Binder design against a DUF427 protein from Paracoccaceae

The target is a DUF427 domain-containing protein from Paracoccaceae, possibly a single domain of a longer chain.

Target sequence: MASDIRIRKVPGRWVVRSDGAVLAETADALELEEDTLAPIILFPREDVAMAFLDAEGREDRALGTTQHFALVDASTTTPAVAWSVETPHADAARLAGHIAFDMRKVTVERL

Starting design, an 81-residue minibinder: MRRDERRRRRARAKAEAFMEWQVRRFDRRLDDRDERTLERFERELDQIKRRLAALIDREEAEERRDEYRDYLRERWERRRR

In silico complex, binder last:
């Protein structure tokens, strides 16, 4: 089912924190809105500390093929912390090269 | 070679990549001309050390953190306003 989506650049500087450490920071964040779901803030991949994100599974989703990432440190692995639409469909093309985070597992905030 | 050695080598590579990312992040923020930038980044040093200590031993994490702090201060001085 095709959902109504809006993708727009949002103002301000945004960060992602886990256990107090900054994992991402950008002034070029995108906002994805899908129907009645809460907005999702996405970070350009180059503005994400990818060293702590390990690829785990892929699946085909409405927006395109989605790569999932776990947050890994020496003693723990937190699954499904982040995701990226690797091959977005035409109406989601702006999401290419961006990472979204699960706000239940990390903190996403505007500075 | 042993799994433990490979795991340790991977963890060190992650720690190095993380610190390189932090250096790039600081360099980008210098372009914002925010005179509080050094103070903001110095407040993160303990958290960076704790994140590194999850990957490498504690003494090494402190050494990497101190090297980063010295980089921040030296870079900041070269951009003096």
């Amino acid at each position: 089912m095709a959902s109504d989506i809006r993708i727009r650049k949002v103002p301000g500087r945004w960060v992602v924190r886990s256990d107090g450490a900054v994992l991402a920071e950008t002034a070029d964040a995108l906002e994805l809105e899908e129907d009645t779901l809460a907005p999702i803030i996405l970070f350009p991949r180059e503005d994400v500390a990818m060293a702590f994100l390990d690829a785990e599974g892929r699946e085909d989703r409405a927006l395109g093929t989605t790569q999932h990432f776990a947050l890994v440190d020496a003693s723990t692995t937190t699954p499904a912390v982040a995701w990226s639409v690797e091959t977005p469909h035409a109406d989601a093309a702006r999401l290419a090269g961006h990472i979204a985070f699960d706000m239940r597992k990390v903190t996403v905030e505007r500075l | 070679m042993r799994r433990d050695e490979r795991r340790r080598r991977r963890a060190r590579a992650k720690a190095e990549a993380f610190m390189e990312w932090q250096v790039r992040r600081f360099d980008r923020r210098l372009d914002d001309r925010d005179e509080r930038t050094l103070e903001r980044f110095e407040r993160e040093l303990d958290q960076i050390k704790r994140r590194l200590a999850a990957l490498i031993d504690r003494e090494e994490a402190e050494e990497r953190r101190d090297e980063y702090r010295d980089y921040l201060r030296e870079r900041w001085e070269r951009r003096r306003r």

The site spans a strand from A21 to E25, a loop from E46 to A49 and a helical turn from M50 to F52, with R13, D54, D73 and A74 nearby. The binder faces it with its first two helices, and every substitution is made in the binder. All structures and effects described here come from computational prediction, and none has been measured.

1. What does A54→V do in the second helix, where alanine only grazes target D73 and A74? It is predicted to strengthen binding greatly, and the variant becomes the working design. Valine rests against both residues, probably filling space that alanine leaves empty. Binder W21 also gains a hydrogen bond to the backbone of target D47, and binder Q47 reaches target A21.

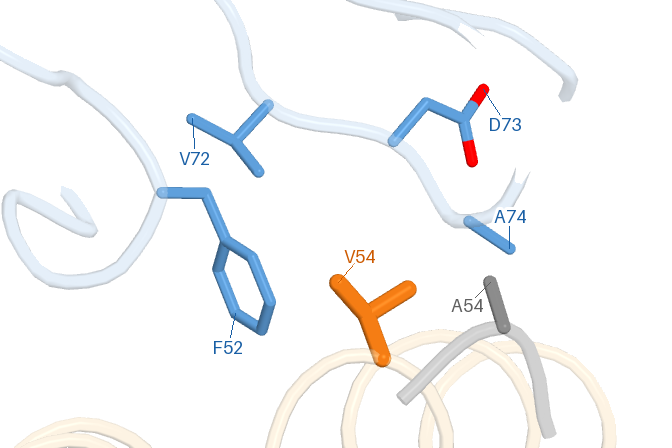
A54→V beside target F52, D73 and A74, with the old side chain gray, the new one orange and target residues blue. Each close-up shows one of several predicted models, with close polar atoms joined by dashes; some don't hold up in repeat predictions, and the text doesn't count them.

2. How does F18→M + R29→K + D32→E + E44→L fare, given that F18 lies against target A49 and F52, R29 and D32 form salt bridges with target E25 and R13, and E44 skims the target? The calculation strongly disfavors it and finds no reliable binding position. Losing an aromatic ring and resizing two charged side chains could both matter, but their effects cannot be separated.

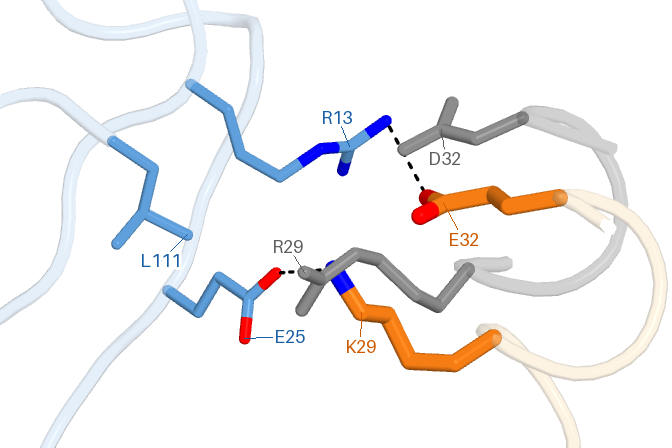
R29→K and D32→E with target R13, E25 and L111.

3. What follows from F18→W alone, enlarging the first-helix ring that covers target A49 and F52? Affinity is expected to fall. Tryptophan keeps target F52 but trades A49 for A21. Binder K14 gains a backbone hydrogen bond to target A51, while binder W21 loses its bond to target D47. The larger ring may unsettle the neighboring fit.

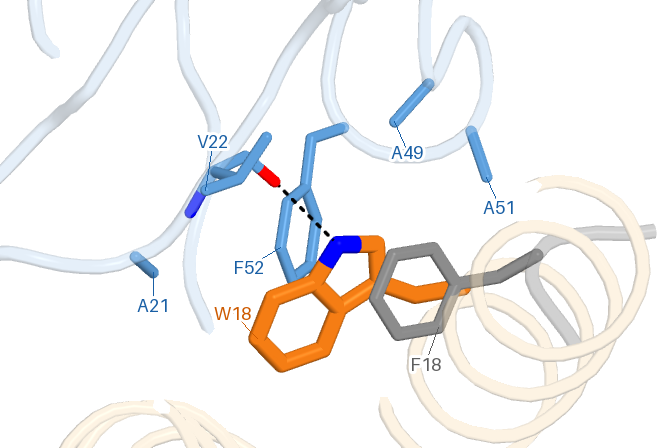
F18→W among target A21, A49, A51 and F52.

4. What is the effect of K14→I + R25→Q + R28→E + R51→A, when the first three pair with target D54, E25 and D47, and R51 meets target A21, F52 and the S18 backbone? Binding is predicted to weaken sharply, with no dependable pose. Four positive charges go and a negative one arrives near target D47, plausibly a poor match for this acidic surface, though no single substitution can be blamed.

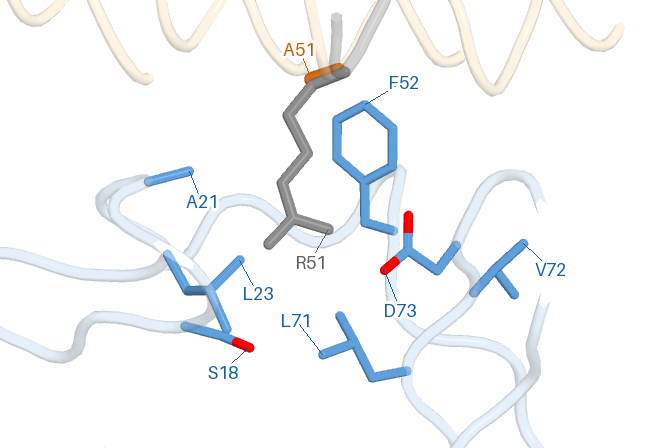
R51→A laid onto the earlier design's pose, near target S18, A21 and F52.

5. What about R28→A + R29→V + E44→Y + R51→Y, where R28 and R29 bridge to target D47 and E25, E44 makes marginal contact, and R51 lies by target A21 and F52? By the model, this variant is far less likely to bind, and its placement is uncertain. Lost charge pairs or crowding by the tyrosines are possible causes.

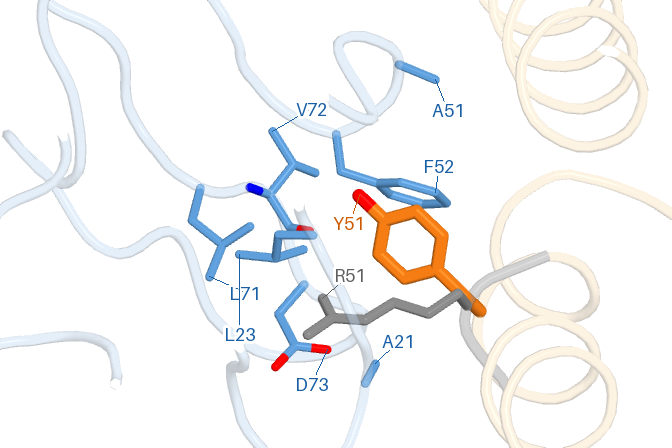
R51→Y laid onto the earlier design's pose, near target A21, F52 and D73.

6. How does R24→P affect a first-helix position that only brushes target E46? It is computed to be highly unfavorable, leaving no trustworthy pose. Proline cannot donate a backbone hydrogen bond, so it probably distorts the helix that carries binder W21 and R25.

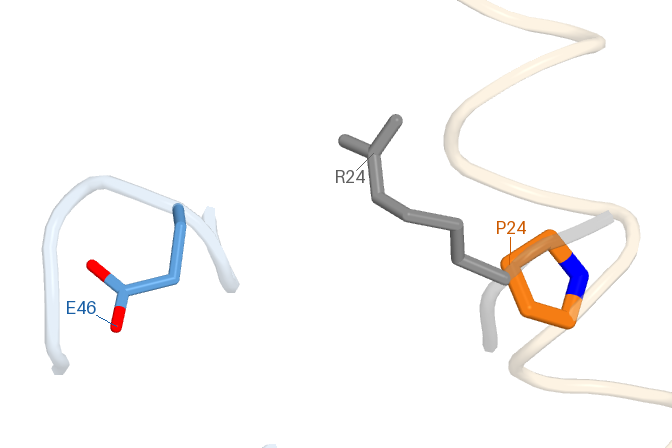
R24→P beside target E46.

7. What happens with R51→M, replacing an arginine that touches target A21 and F52 and hydrogen-bonds to the S18 backbone? It is expected to enhance affinity and joins the working design. Methionine gives up the hydrogen bond but keeps both nonpolar contacts, and binder K14 now touches target A51. A flexible, uncharged chain probably suits this greasy spot better than a partly buried charge.

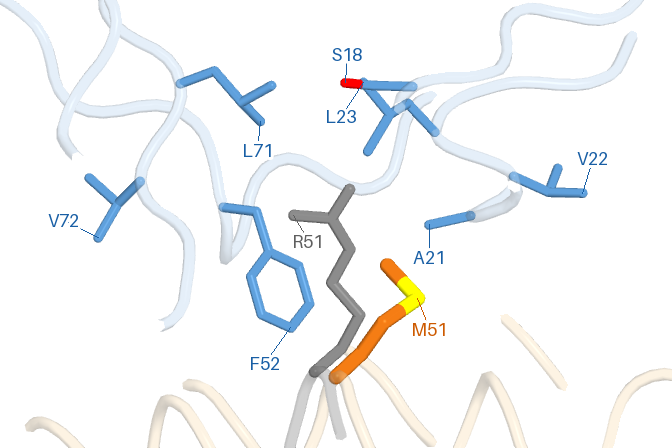
R51→M among target S18, A21, L23 and F52.

8. What does L55→F do where the second-helix leucine leans on target F52? The calculation favors it, and it is carried forward. Phenylalanine contacts both target A51 and F52, so its broad ring likely covers more of this nonpolar turn.

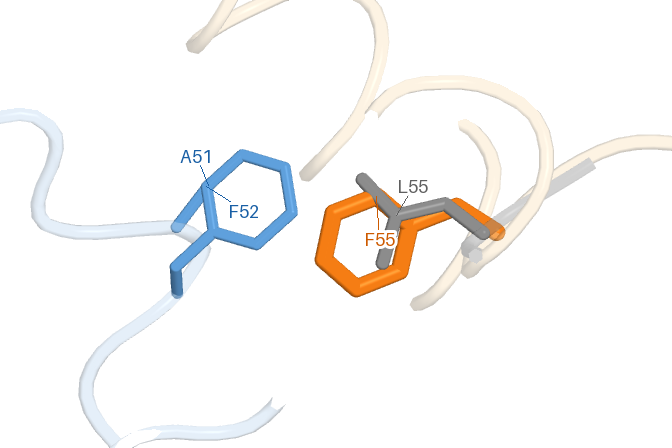
L55→F with target A51 and F52.

9. How does R29→K + D32→M + M51→R + F55→L compare, when R29 and D32 pair with target E25 and R13, and M51 and F55 flank target F52? A large loss of affinity is predicted. K29 keeps its salt bridge, but M32 merely lies against target R13. R51 regains its backbone bond and pairs with target D73, while L55 no longer reaches target A51 and binder V54 loses a contact with target F52. Undoing two earlier gains probably explains part of the drop.

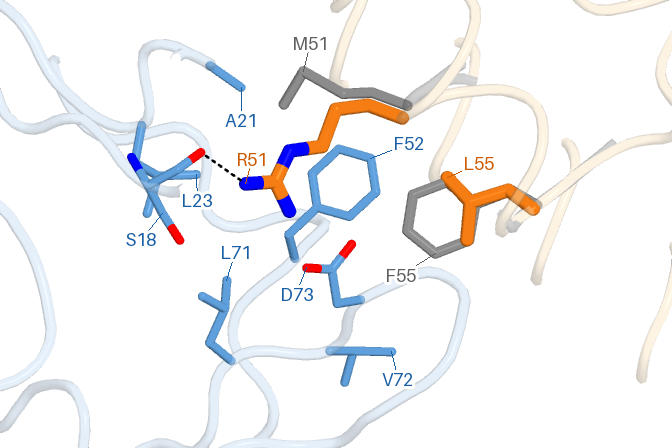
M51→R and F55→L near target S18, A21, F52 and D73.

10. What comes of A17→Q, at a first-helix position with no steady target contact? Predicted binding is essentially unchanged, and the working design keeps alanine. Glutamine reaches target A51, but this extra contact apparently adds little.

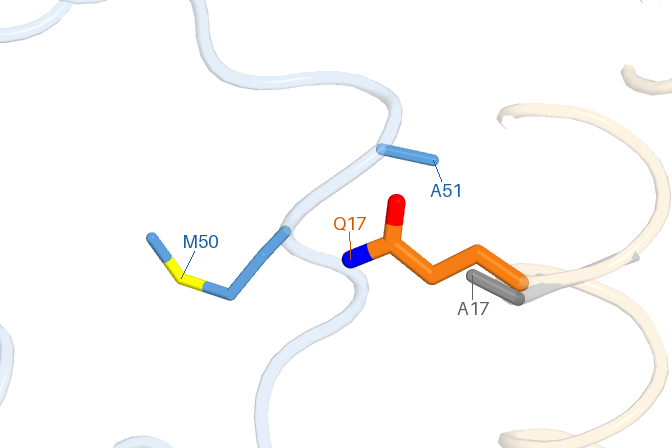
A17→Q beside target M50 and A51.

11. What does K14→Y do to a lysine that touches target A51 and forms a salt bridge with target D54? It is predicted to weaken binding severely, and the model cannot place the binder with confidence. Tyrosine cannot supply the positive charge, and its rigid ring may also fit poorly.

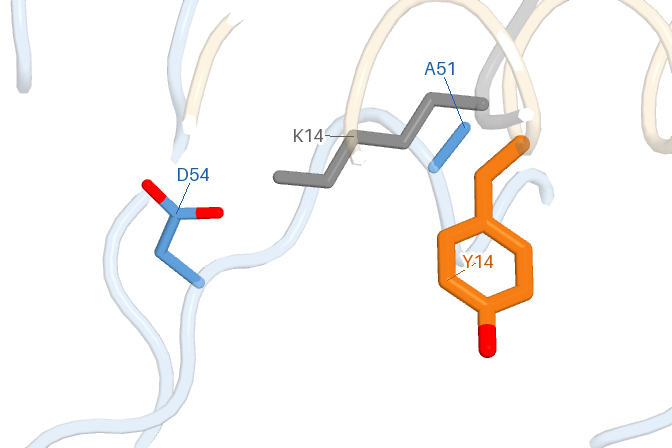
K14→Y laid onto the earlier design's pose, with target A51 and D54.

12. How does R24→N + R28→T + D32→Y + E44→M fare, where R28 and D32 pair with target D47 and R13, and R24 and E44 lightly touch target E46 and V22? The set is computed to be very unfavorable, with no settled pose. Two salt-bridging side chains are gone, and asparagine and threonine are weaker helix formers than arginine, but the cause remains unresolved.

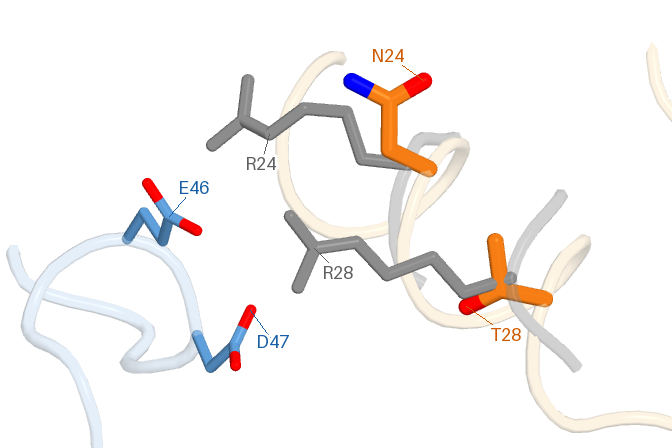
R28→T and R24→N laid onto the earlier design's pose, with target E46 and D47.

13. What is the result of W21→Y, when tryptophan spans target V22 to A24 and D47 to A49 and hydrogen-bonds to the D47 backbone? The variant is less likely to bind, by the model. Tyrosine keeps the hydrogen bond and the loop contacts but loses the strand. It seems too small to bridge both.

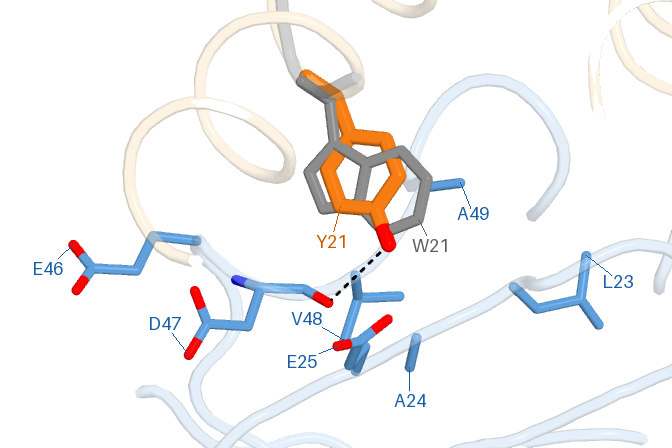
W21→Y between target L23 and A24 and the D47 to A49 loop.

14. What does R28→Q do to a position that forms a salt bridge with target D47? Expected affinity stays about level, and arginine is retained. Glutamine only grazes target R13 and D47, suggesting that this bridge contributes little and cannot by itself explain the earlier losses involving R28.

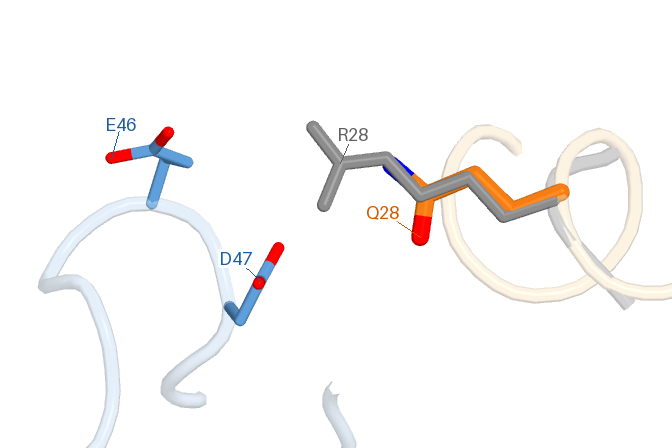
R28→Q with target E46 and D47.

15. How does K14→R affect the lysine that meets target A51 and D54? The calculation shows no clear preference, so lysine stays. Arginine preserves the salt bridge and hydrogen-bonds to the backbone of target A51. Taken with the tyrosine result, this suggests that the position needs a long, positive side chain.

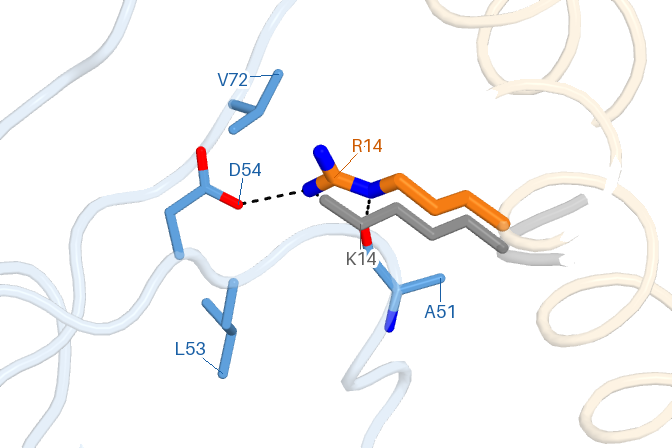
K14→R with target A51 and D54.

16. What follows from F18→V + R28→S + R29→K + F55→Y, where both phenylalanines touch target F52 and the arginines pair with target D47 and E25? Affinity is expected to drop steeply, and no credible pose emerges. Shrinking F18 and adding a hydroxyl to F55 could disturb the nonpolar contact, although neither change is isolated here.

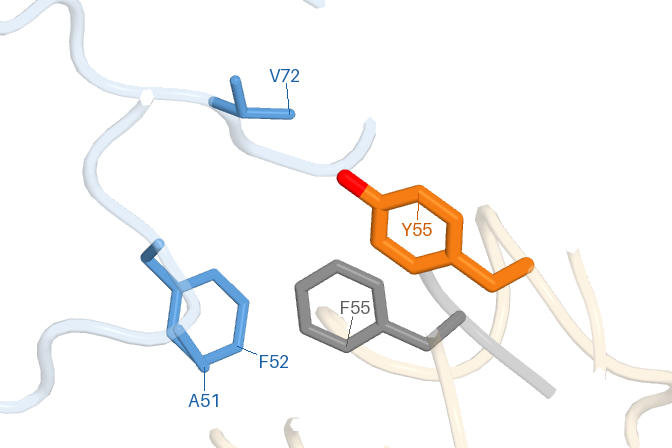
F55→Y laid onto the earlier design's pose, with target A51, F52 and V72.

17. What does M51→L do where methionine sits against target A21 and F52? It is computed to be unfavorable. Leucine touches the same residues, so the contacts do not explain the loss. Its branched shape may fit less comfortably.

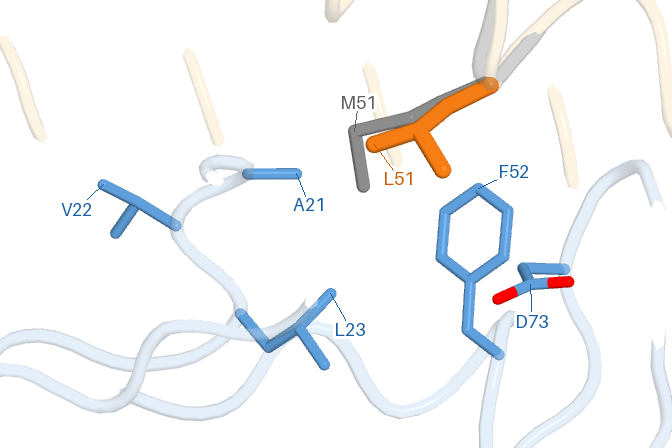
M51→L among target A21, L23 and F52.

18. What about F18→Y, at the ring lying over target A49 and F52? Binding is predicted to be much the same, and phenylalanine remains. Tyrosine keeps both contacts, so there seems to be room for a hydroxyl, whereas tryptophan's wider ring fits less well.

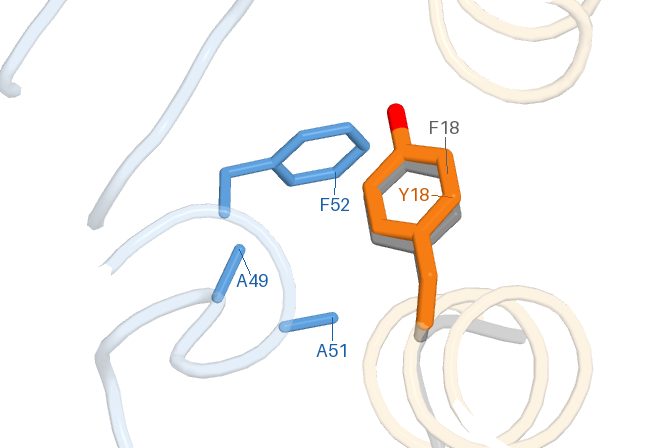
F18→Y with target A49, A51 and F52.

19. How does R2→S + A17→Q + Q22→L + Q47→E fare, when only Q47 steadily touches the target, at A21? It is predicted to strengthen binding and becomes the working design. E47 contacts target G20 and A21, Q17 reaches target A51, and binder R24 gains a hydrogen bond to the backbone of target E46. S2 and L22 make no lasting target contact. A17→Q alone made little difference, so the gain probably involves the others, but none can be singled out.

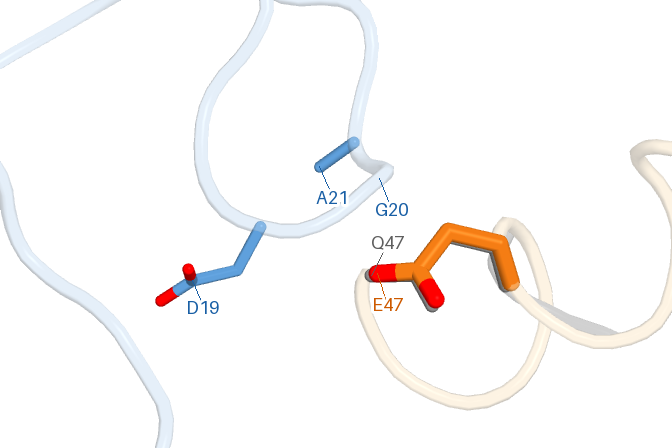
Q47→E with target D19, G20 and A21.

This last variant is the best overall and is predicted to bind far more strongly than the start, with a confidently modelled interface. It carries R2→S + A17→Q + Q22→L + Q47→E + R51→M + A54→V + L55→F.

Final design: MSRDERRRRRARAKAEQFMEWLVRRFDRRLDDRDERTLERFERELDEIKRMLAVFIDREEAEERRDEYRDYLRERWERRRR

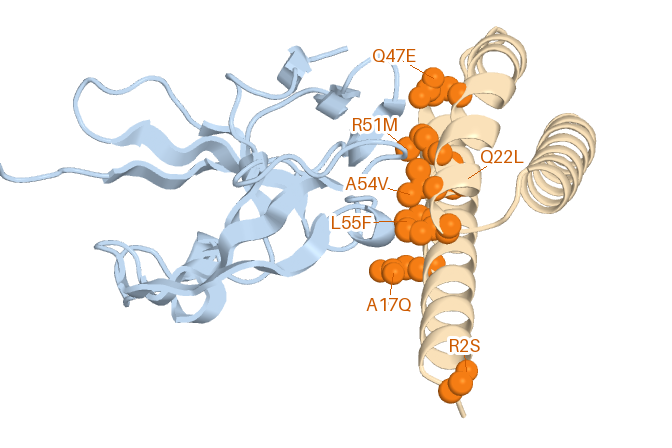
The final complex, with the target pale blue, the binder pale orange and side chains that differ from the start as orange spheres.

The predictions favor a nonpolar core in two parts. Binder W21 bridges the target's V22 to A24 strand and D47 to A49 loop. Around target F52, the preferred binder residues are phenylalanine or tyrosine at 18, methionine at 51, phenylalanine at 55 and valine at 54, which also reaches target D73 and A74.

At the rim, the predictions favor lysine or arginine at binder position 14, facing target D54. Binder R25 and R29 pair with target E25, and binder D32 with target R13. These are prudent to keep, though they were changed only in combinations. Binder positions 17 and 28 each tolerate glutamine.

The calculations argue against proline within the first helix, tyrosine at 14 or 21, tryptophan at 18, leucine or a return to arginine at 51, and removing several salt bridges at once.